Side-chain swaps in a nanobody against ribosomal protein eL30

The target is large ribosomal subunit protein eL30 from Methanomicrobia: MTKAKRVEYADVNRELQKVISDGKVVLGARETKKALRRRDAKLVIHASNCPQSLKYEIKELCEEAGVPIHEYHANSIELGLACGKPYSVASLCVLDTGGTDILRVLASSKVSGSGSDER

The starting nanobody is: QVQLQESGGGLVEAGGSLRLSCLGSGLTDEIQAYGWFRQAPGKEREFVASIILSSGSRNYADSVKGRFTISRDNAKNTVYLQMSSLKPEDTAVYYCAGALEGKGPVWGQGTQVTVSS

Computed backbone of the complex, before any changes:
């Protein structure tokens, strides 16, 4: 079986860096929830080790706002570094993609561990 | 406590190379990842490169891909940034950072890199 359409982690990290530079991103759970309630959010990303209670809360807000949500392939330290921060980031919210391909790149990706759990 | 000290900065002509070092001391076994960051005059500090110690996974800013390489000494206490094909826009103070689970990051004091044309 071929895996011809898997998104490379390097591509995700590259687009995330572009969004940080050229777009508008808020980091952290509080800012993410605030942006979702204001209807400012375009996309939510959470780390693989994001606490389950936070994931549930953000998922409900995303469904209400019609905002896509993506699980990052690595933990919160790695997500923080991908955002150019040396601290843990459990959740973040994109407010403006800045003309980057972040939404398209993530839409073509498959969350291997999470994506197999049909709920 | 953990302390980081950068070295290896200096003046170099465009197209040249430099190797920065980040020497850790103290409880360095608690560091899970290292990063290099830089701050040019009048600009905010920006990400350059990172390495995750457990996996060896590396990440780079687009502006330095193909020109810079982050690496770690097998002796565990030194992280390097090999910079090549340097450009004037690479001029900045370069900082080493250590990521610690459950704690704020540790920063070095910085080393100046100046690239002349």

The site spans helical target residues, including N13, R14, Q17, I77, E78 and L81, and loop residues, including G84 through S88. Numbering runs sequentially along each chain, without an antibody scheme. All structures and binding effects here are computed, and none has been tested experimentally.

Every swap is in the nanobody, either in its framework or in a binding loop (CDR). Each mutant is compared with the template, the best design so far, which is initially the starting nanobody.

1. What do I52L in CDR2 and E101K in CDR3 do together? Result: Predicted affinity falls. In the template, I52 rests against target E78, and E101 grazes target I77. The mutant cannot be placed reliably, so its contacts are unknown, and neither the altered branching nor the charge reversal can be singled out.

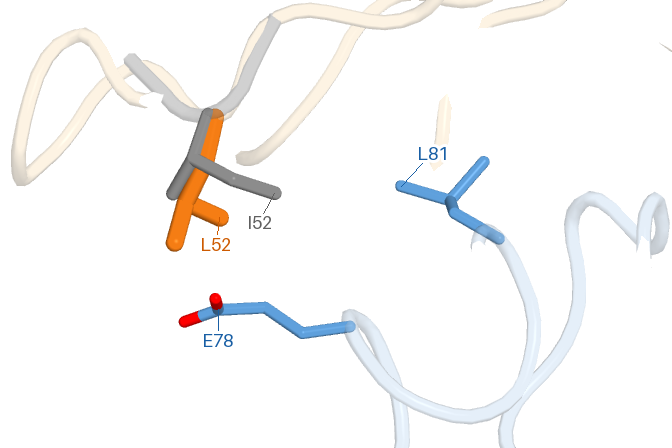
I52L is overlaid on the template's pose near target E78 and L81, with the old side chain gray, the new one orange and target residues blue. Throughout, dashed lines are the polar contacts of just the one model drawn; the text goes by what most predictions agree on, which may be fewer bonds.

2. How does P105T in CDR3 fare? Result: The mutant is expected to be a weaker binder. Nanobody P105 lies against target P86, and with threonine the pose becomes uncertain. Proline offers a nonpolar ring and restrains the backbone, and either property may matter here.

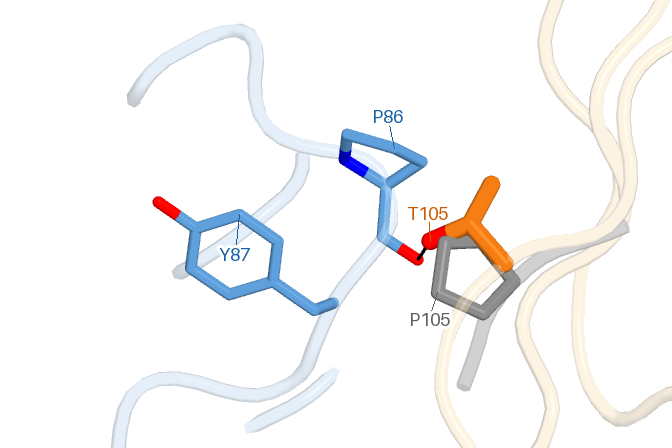
P105T is shown with target P86 and Y87.

3. What about P105Q at the same position? Result: Predicted affinity is lower. Glutamine is longer and more flexible than threonine, and it too yields no dependable pose. Neither polar side chain appears to substitute for the ring that meets target P86.

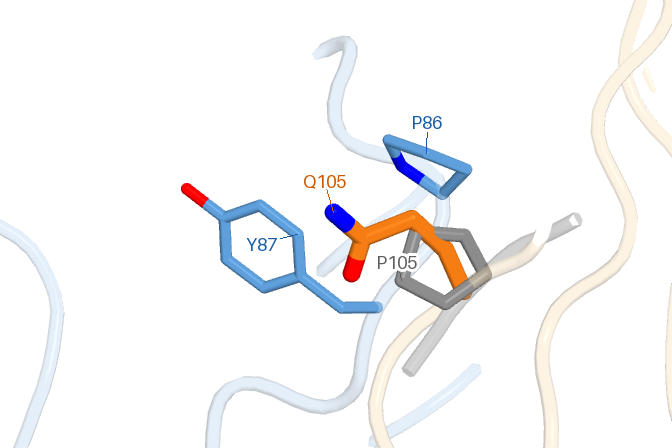
P105Q appears beside target P86 and Y87.

4. What happens when Q32Y in CDR1 is paired with I52L? Result: The pair comes out behind in the prediction. The template sets Q32 against target I77 and I52 against target E78. Tyrosine could in principle cover a hydrophobic residue like I77, but no clear arrangement emerges, and the two swaps' effects cannot be separated.

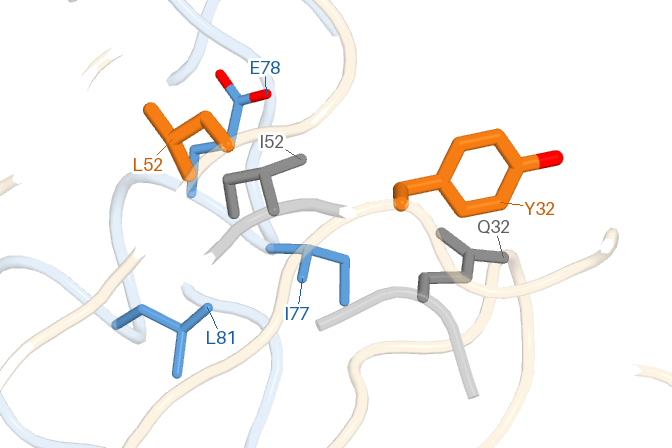
Q32Y and I52L are shown with target I77, E78 and L81.

5. How does N59Y in CDR2 affect binding? Result: Predicted affinity falls. Nanobody N59 sits against target N13, one small amide beside another. An aromatic ring may be too bulky there, although the mutant's placement is too uncertain to show this.

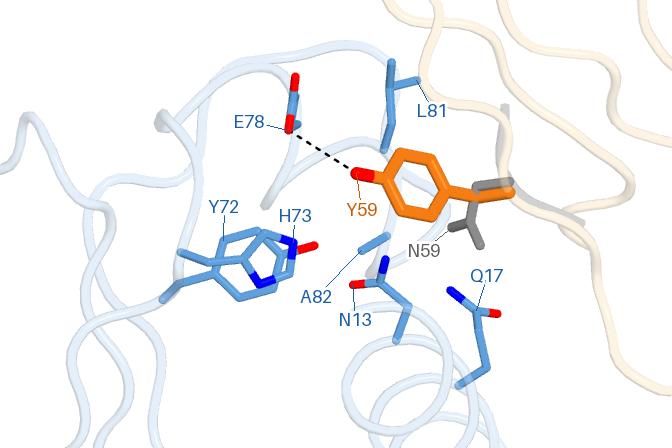
N59Y is shown among target residues including N13, Q17 and L81.

6. What does Q32G in CDR1 do? Result: A weaker binder is expected. Glycine removes the side chain that leans on target I77 and loosens the backbone, and the pose is left unresolved. Since the tyrosine mutant also trails, glutamine's particular shape may matter more than bulk.

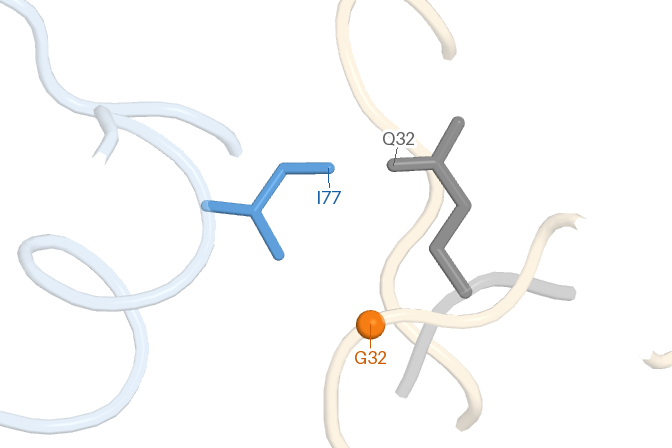
Q32G appears next to target I77.

7. How does N59K in CDR2 combined with P105L in CDR3 compare? Result: Predicted affinity is far lower. The swaps replace the residues that meet target N13 and P86, and no trustworthy pose remains. Leucine keeps position 105 nonpolar, but the accompanying lysine prevents judging it alone.

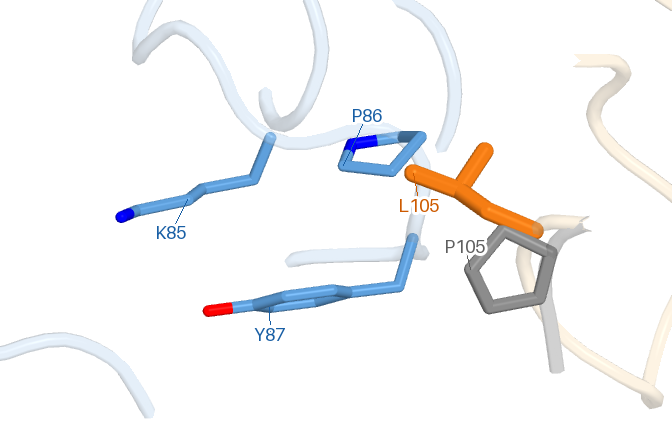
P105L is overlaid on the template's pose near target K85, P86 and Y87.

8. What follows from A33V in CDR1? Result: It comes out behind in the prediction. Nanobody A33 only brushes target I77 and L81. Valine would seem to suit these hydrophobic neighbors, yet the mutant has no reliable placement, which suggests little spare room.

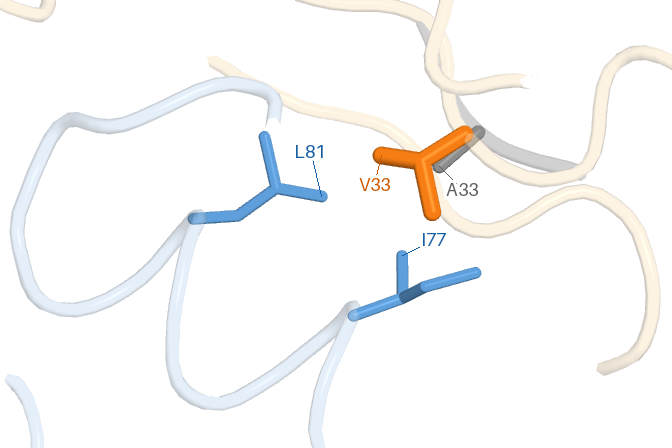
A33V is overlaid on the template's pose beside target I77 and L81.

9. What is the effect of I52W in CDR2 with A99I in CDR3? Result: Predicted affinity falls. Both swaps add bulk, one where I52 meets target E78 and the other where A99 lightly touches target I77 and P86. Crowding is plausible, but without a firm pose it cannot be traced to either.

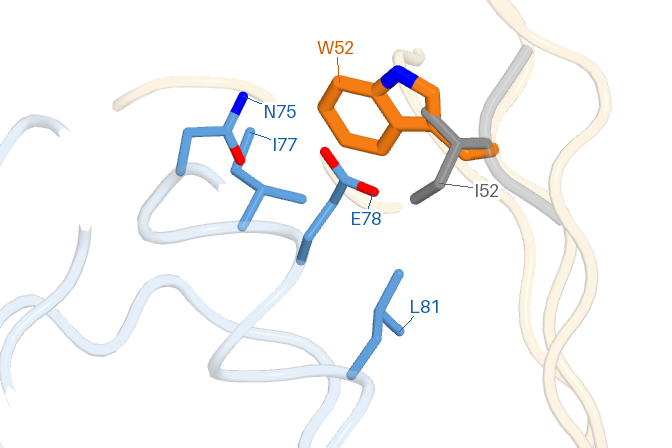
I52W is shown with target N75, I77, E78 and L81.

10. How do N59R in CDR2 and P105N in CDR3 perform together? Result: This mutant is expected to bind more weakly. The positions facing target N13 and P86 change again, and the pose is again uncertain. The loss fits the earlier mutants at both positions without revealing each swap's share.

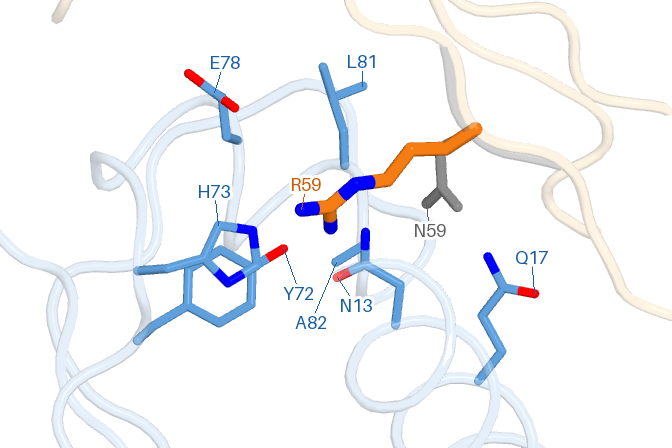
N59R is overlaid on the template's pose near target N13, Q17 and L81.

11. What does A33H in CDR1 do? Result: Predicted affinity falls sharply. Histidine puts a polar ring where alanine just reaches target I77 and L81, and the mutant cannot be positioned with confidence. Together with valine's smaller loss, this suggests a tight space that suits a small side chain.

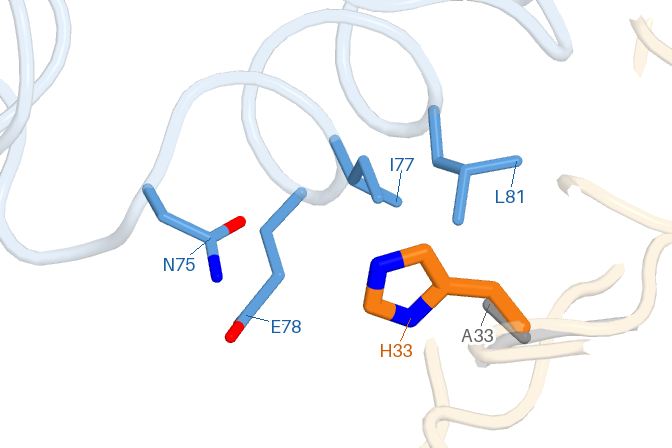
A33H is overlaid on the template's pose near target I77, E78 and L81.

12. How does S57R in CDR2 fare? Result: Predicted affinity rises. Serine makes no lasting target contact, whereas arginine lies against target E78 and forms a salt bridge with it. Its length and positive charge likely let it reach an acidic group that serine leaves unpaired. This mutant becomes the template.

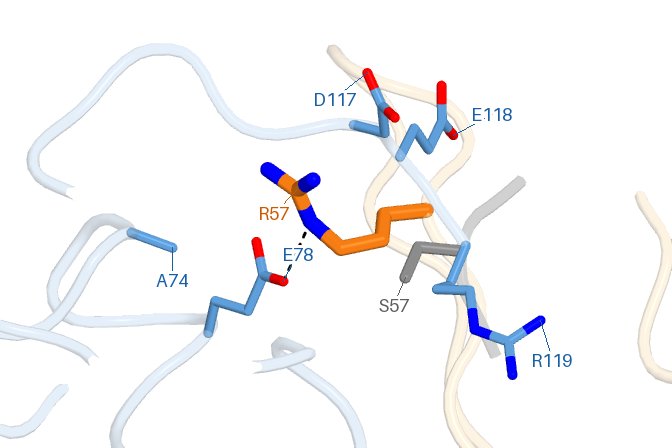
S57R is shown with target A74, E78 and D117 through R119.

13. What happens with R58T in CDR2? Result: The mutant comes out ahead in the prediction. Neither arginine nor threonine touches the target consistently, so contacts do not explain the gain. An effect on loop shape or overall charge is possible. T58 joins R57 in the template.

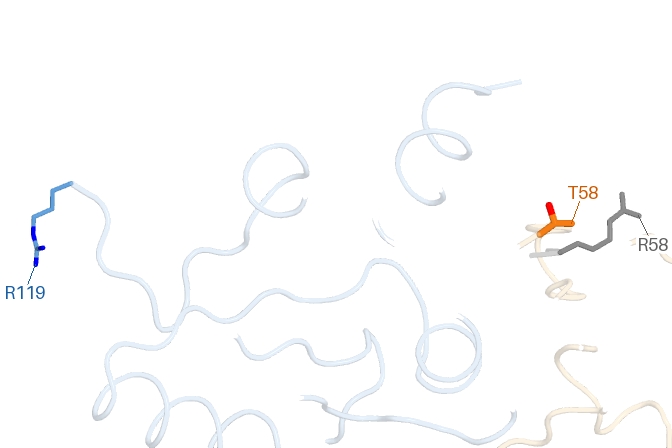
R58T appears with target R119.

14. What do S54D in CDR2 and L100F in CDR3 do together? Result: A stronger binder is expected. Position 54 has no regular target contact before or after, and F100 skims target I77 and S88 just as leucine does. Elsewhere, the backbone of nanobody D62 gains a hydrogen bond to target Q17, perhaps through a small shift in pose. Neither swap can be credited alone, and both enter the template.

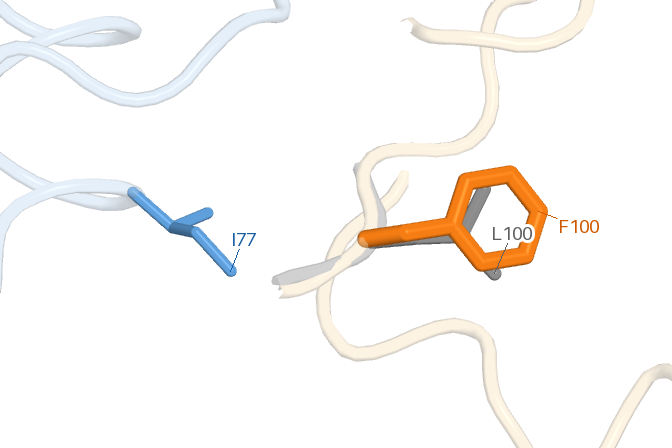
L100F is shown beside target I77.

15. How does R57S in CDR2 compare with this template? Result: Predicted affinity is much lower. The salt bridge to target E78 disappears, and serine hardly reaches that residue. Nanobody D62 gains contact with target R14, and A99 with target I77, but these apparently do not compensate. The reversal supports the value of the charge pair, and R57 stays.

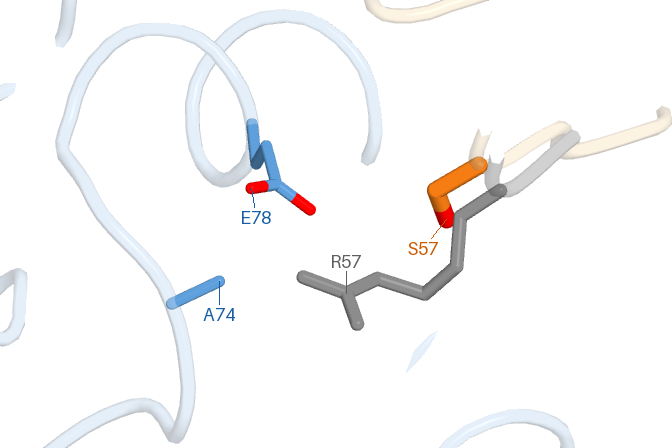
R57S is shown with target A74 and E78.

16. What is the effect of S50N in CDR2? Result: It comes out far behind in the prediction. Like serine, asparagine rests on target L81, and it adds a hydrogen bond to that residue's backbone. Nanobody A33 and I52 also settle against L81, and N59 hydrogen-bonds to target N13. However, the backbones of nanobody Y60 and D62 lose their hydrogen bonds to target Q17. The larger side chain may shift the nanobody at the expense of more valuable contacts, and S50 stays.

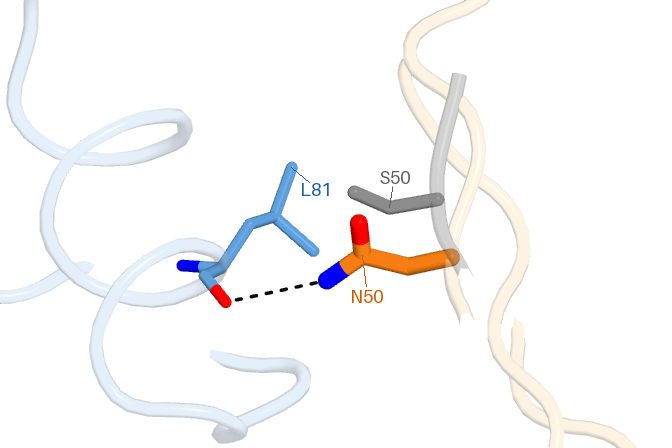
S50N appears beside target L81.

The best design is mutant 14, which carries S54D, S57R, R58T and L100F: QVQLQESGGGLVEAGGSLRLSCLGSGLTDEIQAYGWFRQAPGKEREFVASIILDSGRTNYADSVKGRFTISRDNAKNTVYLQMSSLKPEDTAVYYCAGAFEGKGPVWGQGTQVTVSS

Its predicted affinity is far higher than that of the starting nanobody, and its modeled interface is moderately confident.

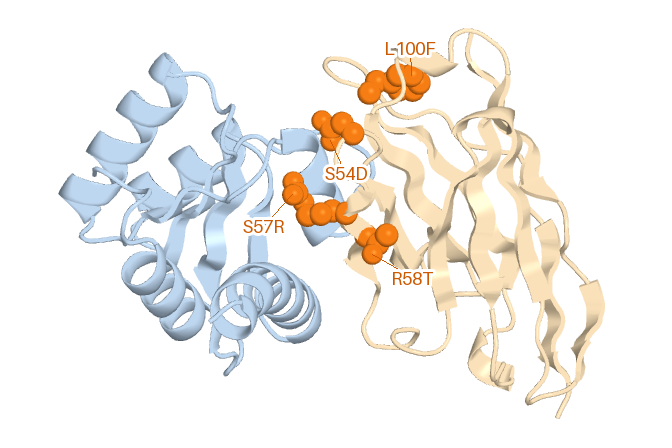
The final complex is shown with the target pale blue, the nanobody pale orange and the side chains that differ from the start as orange spheres.

Against this target, the predictions most clearly favor a long, positive side chain at nanobody position 57, where arginine pairs with target E78. They also favor a pose in which the backbones of nanobody Y60 and D62 hydrogen-bond to target Q17. Nanobody T58 and the D54 and F100 pair are favored too, for reasons their own contacts do not reveal.

The rest of the modeled interface depends on close fit. Nanobody P105, F37 and W107 present rings to target P86, and nanobody F47 covers target G84, although the three aromatics are never varied. Glutamine at nanobody position 32 meets target I77, a small serine at 50 meets target L81, and isoleucine at 52 meets target E78. Nanobody K65 lies near target R14, a possible repulsion that no mutant tests.

The predictions argue against enlarging nanobody A33, S50 or N59, replacing P105, or stripping the side chain from Q32. Mutants that alter I52 also trail, though always with a second swap. A new hydrogen bond or extra packing is not enough to raise predicted affinity when it comes with the loss of the contacts to target E78 or Q17.